# A nanobody against the helix and strands of a DUF960 protein

The surface covered by this nanobody lay on a DUF960 domain-containing protein from Ruminococcus, where a helix ran alongside a set of strands. Both parts offered hydrophobic side chains with charged ones nearby, and one strand exposed backbone groups for hydrogen bonding.

Target sequence: MGYRFDGNKYITSGIEAEIPLAIQIMMFESLALMERKAGELDRLQVFRLTTTEKDGTFLLNIRHEQEIPEASMDFFMPVDAAINTKVYIIDDVDHVTMLLAEEY

Starting nanobody: QWQLVESGGGLVQAGGSLRLSCTASGFTGEDSWMGWYRQTAGNEREWVAFILALGSAFYADSVEGRFTISRDNAKNTVYLQMNSLKPEDTAVYYCAASEPVSDDSDEYPYWGQGTPVTVSS

Computed backbone of the complex, before any changes:
Amino acid sequence: MGYRFDGNKYITSGIEAEIPLAIQIMMFESLALMERKAGELDRLQVFRLTTTEKDGTFLLNIRHEQEIPEASMDFFMPVDAAINTKVYIIDDVDHVTMLLAEEY
Amino acid sequence: QWQLVESGGGLVQAGGSLRLSCTASGFTGEDSWMGWYRQTAGNEREWVAFILALGSAFYADSVEGRFTISRDNAKNTVYLQMNSLKPEDTAVYYCAASEPVSDDSDEYPYWGQGTPVTVSS
């Protein structure tokens, strides 16, 4: 059975400090895309954020992945500042939390 | 491969309005973000606005309140309504888009060729 991610959404202070709001919303919206791609959601959703500089622009890669069923997808977005971190979104039944992997 | 075709640029007086359009082909649109960037001569390309797959829109501080981004997924088209234009808005405007992809491509995000906008005082 897949997880629903339908409880109240929360972010940690680490997310608020390090991840621009637009990117936070993009990661939450990606859950619906992952469910469509994979058929069901794992409890732990992993986002690997890496930035390279290309042609004078910072290019952010957001790799969204889950283990069971195994699936991944990548988004690319030009951004104003480099972001290099790992983010989790976790379904704890009555709530959904976005946090930095180092906060887990 | 994606092709992005911009239109709607031109010459306009300060205080005026323009509507830019960008039509994408080669993707469904439902899983993509789309957006607008601009570049003046001698400067780096700067972000203007983008709209996420589910419709959330975001704007650079310099254009918030004056520009509106929207999308028509049935036409794979993103629009930028630019109101209260200033001479500082003069630039080449580029459409950009990306969707979830394999890592096979070296050219993400995809860019259009650009449409020039000139705002005269």

All structures and outcomes here were predicted by computation, and none was measured. Numbering is sequential along each chain, with no antibody scheme, and residues belong to the nanobody unless marked as the target's.

At the start, the CDR2 loop lay on the helix around target Ile25 and Glu29, CDR3 followed the strand from target Met73 to Pro78, and CDR1 reached both. Each step added mutations to the running best, initially the starting nanobody.

## Contacts across the helix and strand

Step 1 introduced p.Ser56Tyr/p.Ser98Asn. Ser56 had hydrogen-bonded to target Glu29, while Ser98 had only grazed target Phe76. Relative to the running best, the pair was predicted to disfavor complex formation, and it was dropped. The variant could not be placed reliably on the target, so neither mutation could be singled out.

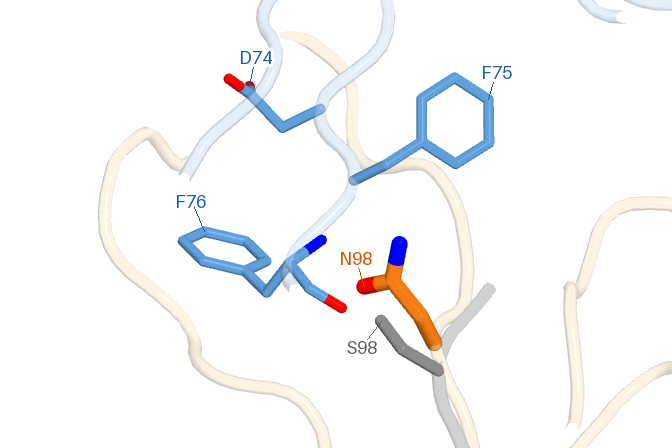
Position 98 in p.Ser98Asn, with the old side chain gray, the new one orange, and target Asp74, Phe75 and Phe76 blue. Each close-up shows one of several predicted models, with close polar atoms joined by dashes; the text follows the consensus of the predictions, so the two can differ.

Step 2 evaluated p.Ala53Leu/p.Ser56Tyr/p.Asp104Pro. Ala53 had brushed target Glu29, the hydrogen-bond partner of Ser56, and Asp104 had lacked a stable contact. This binder was expected to bind about as strongly as the running best, which stayed in place. Leu53 met target Leu33 and made a backbone hydrogen bond to target Glu29, Tyr56 lay against target Ile25, and Pro104 covered target Asp74 and Phe76. Ser102 gained a hydrogen bond to target Lys37, but Glu30 lost its salt bridge to target Arg36, so gains and losses may have cancelled.

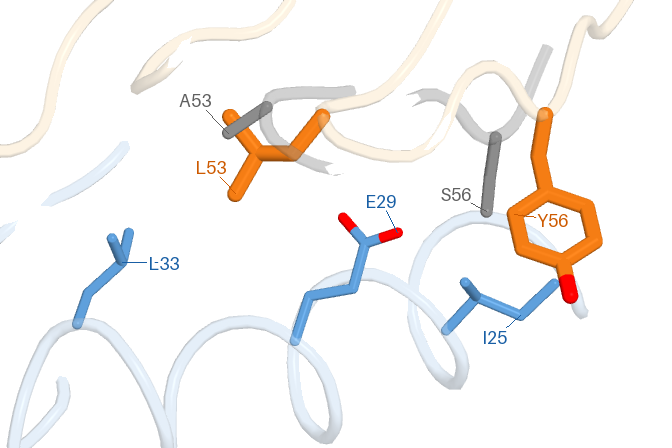
The mutations p.Ser56Tyr/p.Ala53Leu beside target Ile25, Glu29 and Leu33.

Step 3 made p.Trp33Arg/p.Phe58Tyr. Trp33 had spanned target Phe76, Met77 and Pro78, hydrogen-bonding to the backbone of the first, and Phe58 had rested on target Ala22 and Ile25. The binder ended up with far worse predicted binding and was discarded. No dependable pose emerged, though a charge at position 33 would plausibly suit such hydrophobic neighbours poorly.

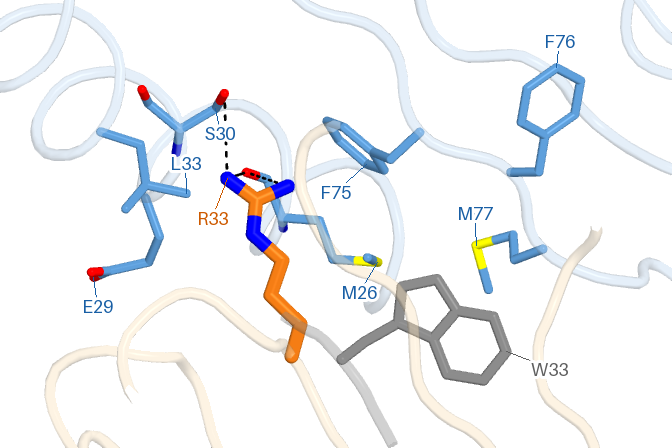
The site of p.Trp33Arg, with target residues including Met26, Phe75, Phe76 and Met77.

Step 4 combined p.Leu52Gln/p.Leu54Arg/p.Asp103Val. Leu52 had touched target Ile25, Met26 and Glu29, and Leu54 had met the last through packing and a backbone hydrogen bond. Asp103 had paired with target Arg63, close to the like charge of target Asp74. The modelled interaction lost much strength against the running best, and the variant was rejected. Its placement was uncertain, but removing both hydrophobic cover and a salt bridge could have been costly.

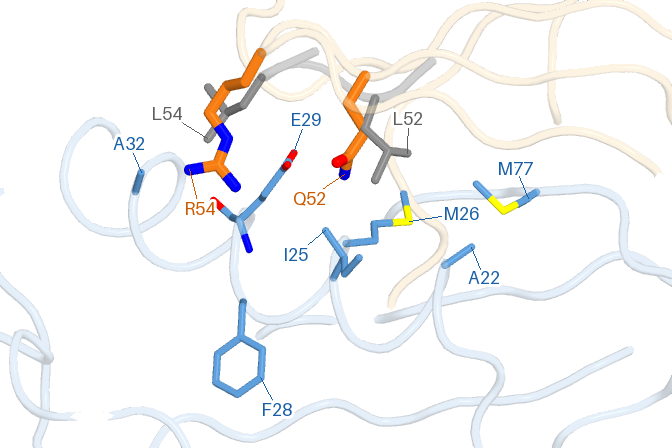
The mutations p.Leu52Gln/p.Leu54Arg, overlaid on the earlier design's pose, near target Ile25, Met26 and Glu29.

Step 5 tried p.Ser98Phe/p.Asp106Tyr. Ser98 had sat just within reach of target Phe76, and Asp106 had no regular partner. The pair appeared to disfavor the computed complex and was not kept. No reliable structure was available to explain this, although position 98 may have had little room for a ring.

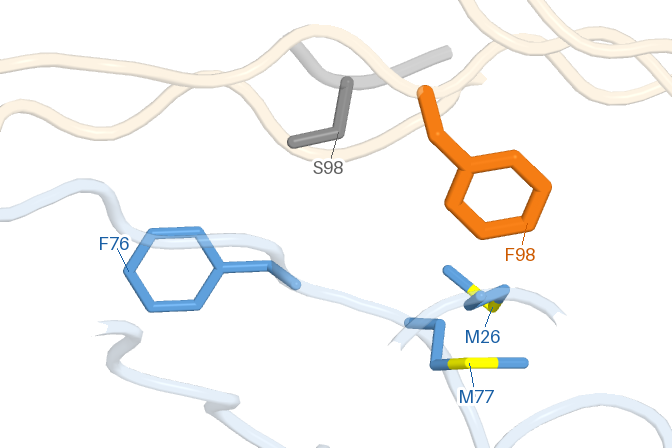
The site of p.Ser98Phe beside target Met26, Phe76 and Met77.

Step 6 evaluated p.Trp33Ile/p.Leu54Asn. Trp33 had lain along target Phe76 to Pro78, and Leu54 against target Glu29. This binder was predicted to bind far more weakly than the running best and was set aside. Its pose was unresolved, and the cost could have come from the smaller side chain at 33, the polar amide at 54, or both.

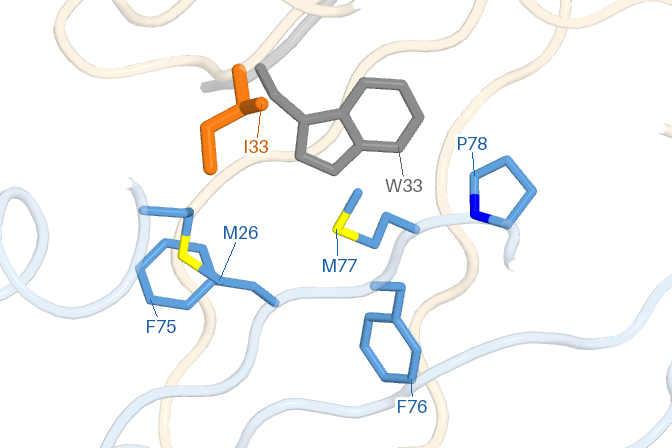
The mutation p.Trp33Ile amid target Met26 and Phe75 to Pro78.

## The charged end of the helix

Step 7 made p.Glu30Asp/p.Asp31Leu. Both original residues had formed salt bridges with target Arg36, and Asp31 had also touched target Leu33. Predicted binding ended up about as before, and the running best was retained. Asp30 kept its bridge, Leu31 found no lasting partner, and Ser32 reached target Phe75. One acid near target Arg36 may have sufficed in this setting.

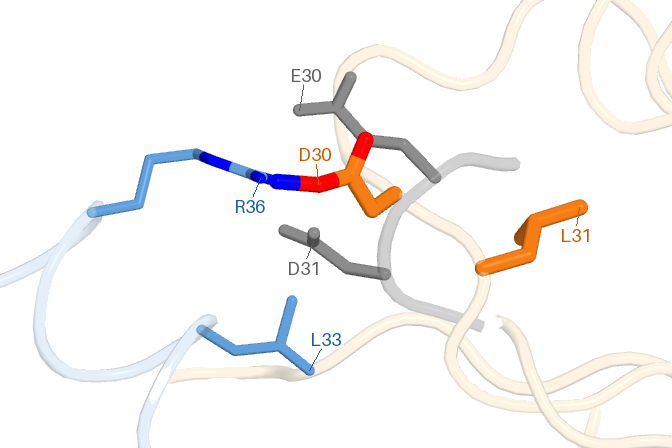
The mutations p.Glu30Asp/p.Asp31Leu opposite target Leu33 and Arg36.

Step 8 combined p.Ala53Leu/p.Ser102Asp/p.Asp104Pro. Ala53 had skimmed target Glu29, and the other two had made no consistent contact. The modelled interaction gained strength, and this variant became the running best.

Leu53 packed against target Leu33 and made a backbone hydrogen bond to target Glu29. Asp102 formed a salt bridge with target Lys37, Pro104 rested on target Asp74, and framework Glu44 reached target Gly56. Step 2 had shared two of these mutations without a gain, which pointed toward the new charge pair. That comparison was imperfect, however, because step 2 had also carried Tyr56.

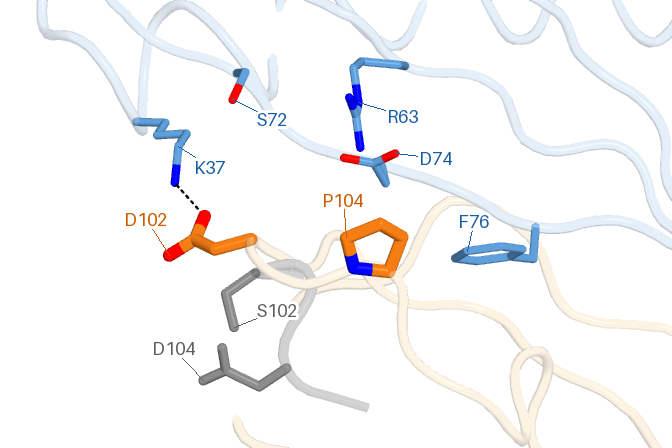
The mutations p.Asp104Pro/p.Ser102Asp near target Lys37, Arg63 and Asp74, with the old binder overlaid on the new pose.

## The methionine patch and its borders

Step 9 introduced p.Trp33Ile/p.Ser56Tyr. In the running best, Trp33 had contacted target Met26, Met77 and Pro78 and bonded to the backbone of target Phe76. Ser56 had only brushed target Ile25 and Glu29. The pair was predicted to favor complex formation strongly, and both mutations were carried forward.

Ile33 touched both target methionines, and Tyr56 covered target Ala22 and Ile25. Trp47 gained packing on target Pro78 and Asp80, and Phe50 on target Pro78, while Phe58, Val101 and Pro109 each lost some. A compact side chain at 33 may have let the framework settle closer. Since Ile33 had also appeared in step 6, its value seemed to depend on the residues around it.

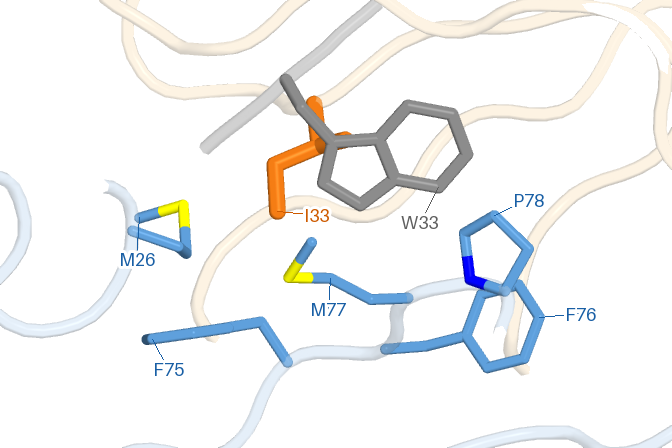
The site of p.Trp33Ile, with target Met26, Phe75, Phe76, Met77 and Pro78.

Step 10 evaluated p.Asp31Leu/p.Pro100Ala/p.Pro104Ser. Asp31 had engaged target Leu33 and Arg36, while the prolines had rested on target Met73 and Asp74, respectively. This binder was expected to bind far more weakly than the running best and was dropped. Leu31 and Ser104 held no steady contacts, Ala100 shifted to target Phe75, and Trp47 and Leu53 lost packing. Glu30 took over the bridge to target Arg36, but losing two rigid prolines may have loosened CDR3.

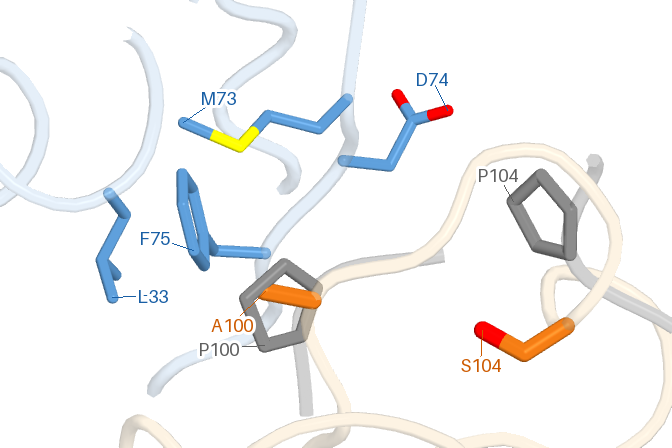
The mutations p.Pro100Ala/p.Pro104Ser near target Leu33, Met73, Asp74 and Phe75.

Step 11 made p.Ile33Arg/p.Leu53Trp. Ile33 had touched target Met26 and Met77, and Leu53 had lain across target Met26, Glu29 and Leu33. The binder ended up far worse in predicted binding and was not kept. As in step 3, a variant with Arg33 gave no trustworthy pose. That fitted a penalty for burying charge, although the bulk of Trp53 could also have mattered.

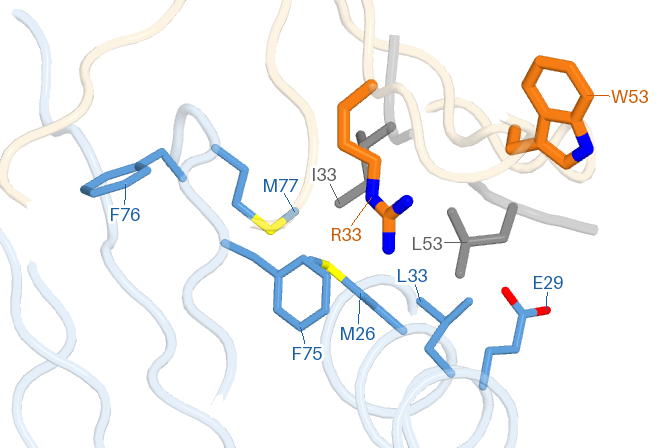
The mutations p.Ile33Arg/p.Leu53Trp among target residues including Met26, Glu29, Leu33 and Met77.

Step 12 combined p.Tyr56Asn/p.Ser98Asn/p.Glu107Ala. Tyr56 had covered target Ala22 and Ile25, Ser98 had by now packed against target Phe76 and bonded to its backbone, and Glu107 had been unengaged. The computed interaction lost a great deal of strength, so the running best stood.

Asn56 touched target Ile25 and hydrogen-bonded to target Glu29, Asn98 kept only the backbone bond, and Ala107 reached target Phe76. Ile33 lost target Met77, and Trp47 its packing on target Asp80. The new contacts apparently could not replace the fit of an aromatic ring and a small serine.

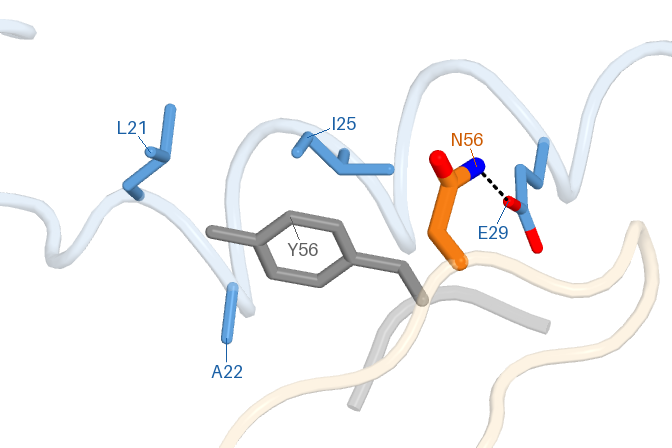
The mutation p.Tyr56Asn facing target Leu21, Ala22, Ile25 and Glu29.

## The helix face under CDR2 and the adjoining strand

Step 13 tried p.Phe50Gly/p.Leu53Phe/p.Phe58Val. Phe50 had rested on target Pro78, Leu53 on target Met26, Glu29 and Leu33, and Phe58 on target Ala22. Relative to the running best, the set was predicted to disfavor complex formation strongly, and it was rejected. Phe53 added target Ser30 and Phe75, and Val58 retained target Ala22, but Gly50 lost contact and Trp47 let go of target Asp80. Wider contact at 53 probably could not offset the space left by two missing rings.

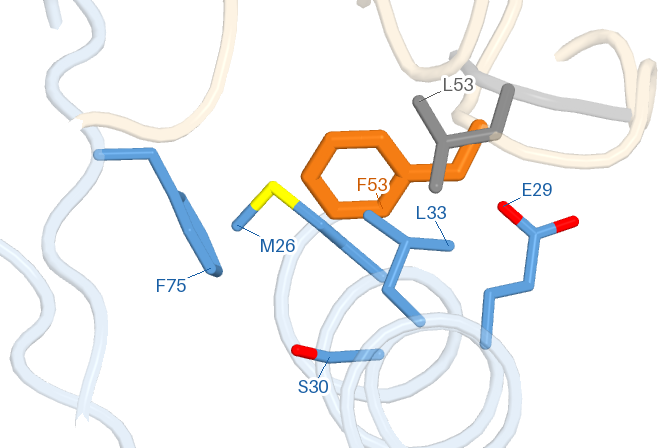
The mutation p.Leu53Phe beside target Met26, Glu29, Ser30, Leu33 and Phe75.

Step 14 evaluated p.Phe50Leu/p.Leu52Ile/p.Pro104Leu. Phe50 had met target Pro78, Leu52 target Ile25 and Met26, and Pro104 target Asp74. This binder was modelled to bind far more weakly and was discarded. Leu50 moved to target Met77, Ile52 kept the same partners, and Leu104 added target Phe76. Meanwhile, Ile33 lost target Met77 and Trp47 lost target Asp80. All three replacements were hydrophobic, suggesting that shape mattered as well as chemistry.

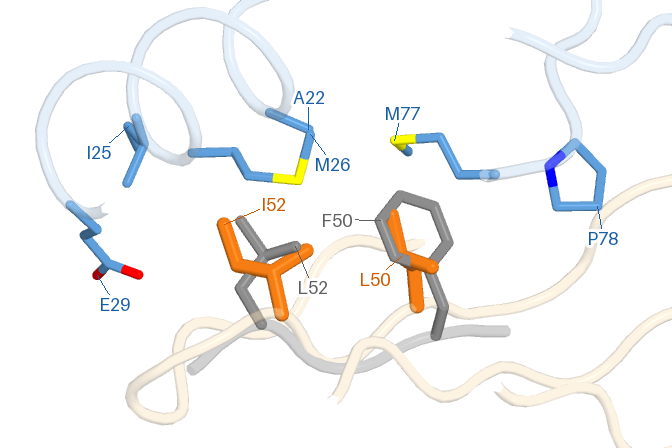
The mutations p.Leu52Ile/p.Phe50Leu near target Ile25, Met26, Met77 and Pro78.

Step 15 made p.Asp31Leu/p.Pro104Asp. Asp31 had touched target Leu33 and paired with target Arg36, and Pro104 had lain on target Asp74. Predicted binding ended up worse, and neither mutation was kept. Asp104 formed a salt bridge with target Arg63 but approached target Asp74, where repulsion may have offset the benefit. Leu31 disengaged, Glu30 bridged to target Arg36 instead, and Leu53 lost target Met26 and Glu29.

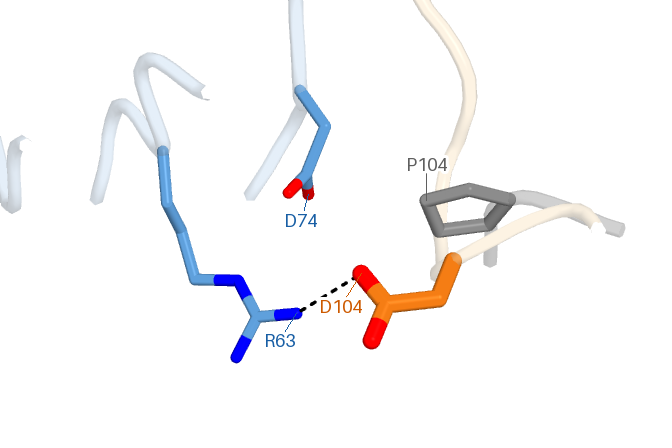
The mutation p.Pro104Asp with target Arg63 and Asp74.

Step 16 combined p.Gly29Phe/p.Leu54Glu. Gly29 had made no persistent contact, and Leu54 had leaned on target Glu29. The predicted interaction gained strength, and the variant became the running best. Phe29 likewise found no steady partner. Glu54 packed against target Glu29 and made a backbone hydrogen bond to it, despite their like charges, while Leu53 lost its packing there. These contacts did not readily explain the gain.

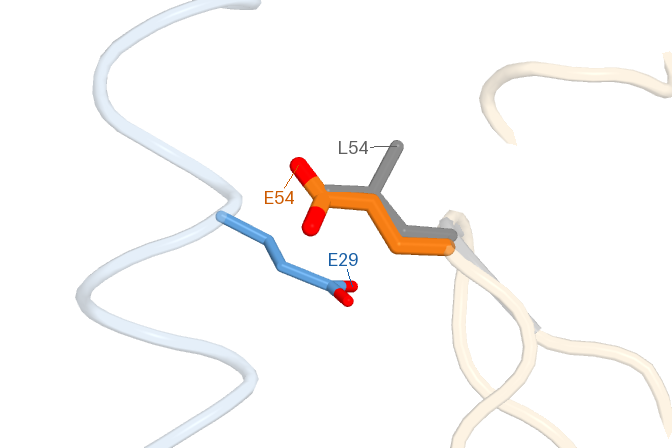
The mutation p.Leu54Glu next to target Glu29.

Step 17 introduced p.Leu52Phe/p.Ser98Met/p.Pro104Ser. Leu52 had covered target Ile25 and Met26, Ser98 had bonded to the backbone of target Phe76, and Pro104 had touched target Asp74 and Phe76. The set seemed to disfavor the modelled complex heavily and was dropped. Phe52 added target Ala22, which Phe50 lost, while Met98 and Ser104 made only glancing contacts and Ile33 left target Met77. Larger side chains at 52 and 98 may have disturbed a close fit.

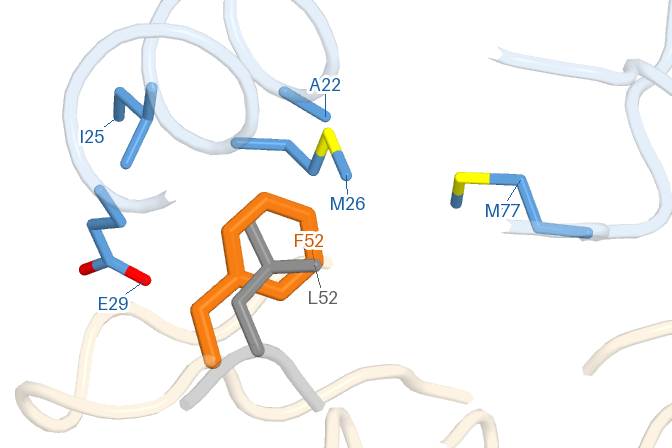
The mutation p.Leu52Phe among target Ala22, Ile25, Met26, Glu29 and Met77.

## The aromatic stretch of the strand

Step 18 evaluated p.Pro100Glu/p.Tyr108Ala. Pro100 had rested on target Met73, and Tyr108 on target Phe76. This binder was predicted to bind more weakly than the running best and was set aside. Glu100 bridged to target Lys37 and touched target Met73 and Phe75, and Ala108 still reached target Phe76. Lost loop rigidity or aromatic surface may have outweighed the added salt bridge.

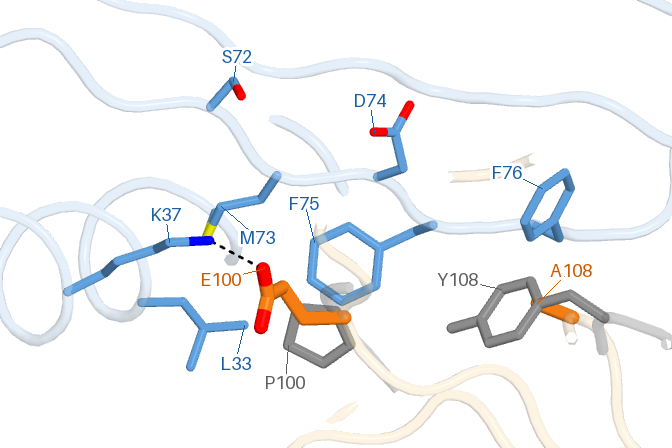
The mutations p.Pro100Glu/p.Tyr108Ala near target Lys37, Met73, Phe75 and Phe76.

Step 19 made p.Glu54Leu/p.Tyr108Phe. Glu54 had met target Glu29 through packing and a backbone hydrogen bond, and Tyr108 had lain against target Phe76. Expected binding ended up about as before, leaving the running best unchanged. Both new residues preserved those contacts, and the like-charge pairing disappeared. Unless the two effects cancelled, neither the acid at 54 nor the hydroxyl at 108 contributed much.

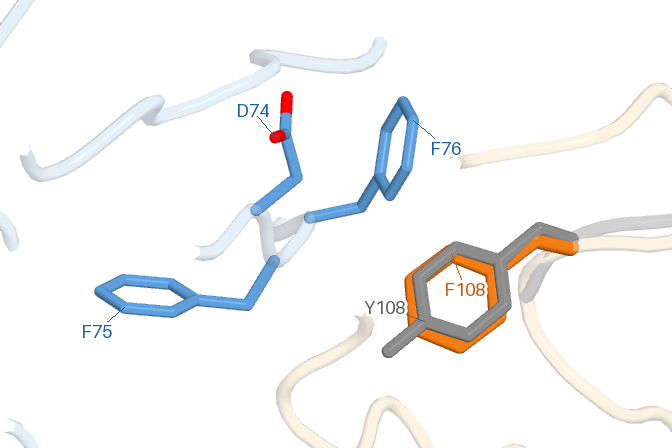
The mutation p.Tyr108Phe beside target Asp74, Phe75 and Phe76.

## The whole interface

The overall best design came from step 16, with far better predicted binding than the start. It carried p.Gly29Phe/p.Trp33Ile/p.Ala53Leu/p.Leu54Glu/p.Ser56Tyr/p.Ser102Asp/p.Asp104Pro, and its interface was modelled with confidence.

Final nanobody: QWQLVESGGGLVQAGGSLRLSCTASGFTFEDSIMGWYRQTAGNEREWVAFILLEGYAFYADSVEGRFTISRDNAKNTVYLQMNSLKPEDTAVYYCAASEPVDDPSDEYPYWGQGTPVTVSS

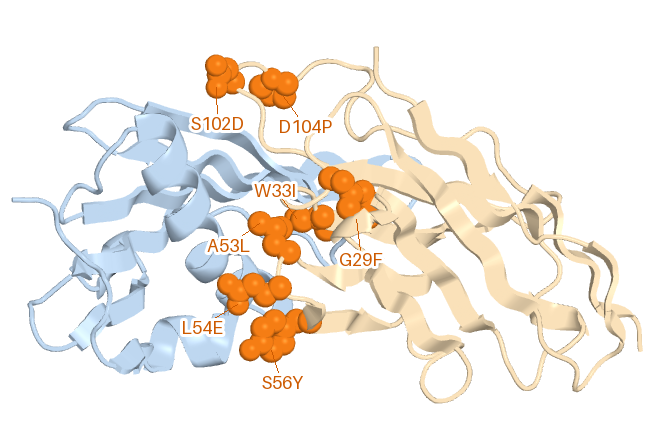
The whole final complex, with the target pale blue, the nanobody pale orange, and side chains that differ from the start as orange spheres.

At the centre of the site, the predictions favored closely fitted hydrophobic side chains: Ile33 against target Met26 and Met77, and Leu52 and Leu53 along the helix. Aromatic Phe50, Tyr56 and Phe58 extended this cover around target Ala22 and Ile25, while Trp47 held target Pro78 and Asp80. Position 54 accepted leucine or glutamate, either of which could make the backbone bond to target Glu29.

Along the strand, they favored a small serine at 98 and the backbone of Val101 as hydrogen-bond partners, prolines at 100 and 104, and an aromatic ring at 108. At the rim, they favored Asp31 and Asp102 opposite target Arg36 and Lys37.

The predictions argued against arginine at 33, larger residues at 98, replacing Phe50 or Leu52, and removing either favored proline. Because mutations always came in groups, these preferences were inferred from combinations. Across those combinations, an extra salt bridge or hydrogen bond did not rescue predicted binding when the central packing was disturbed.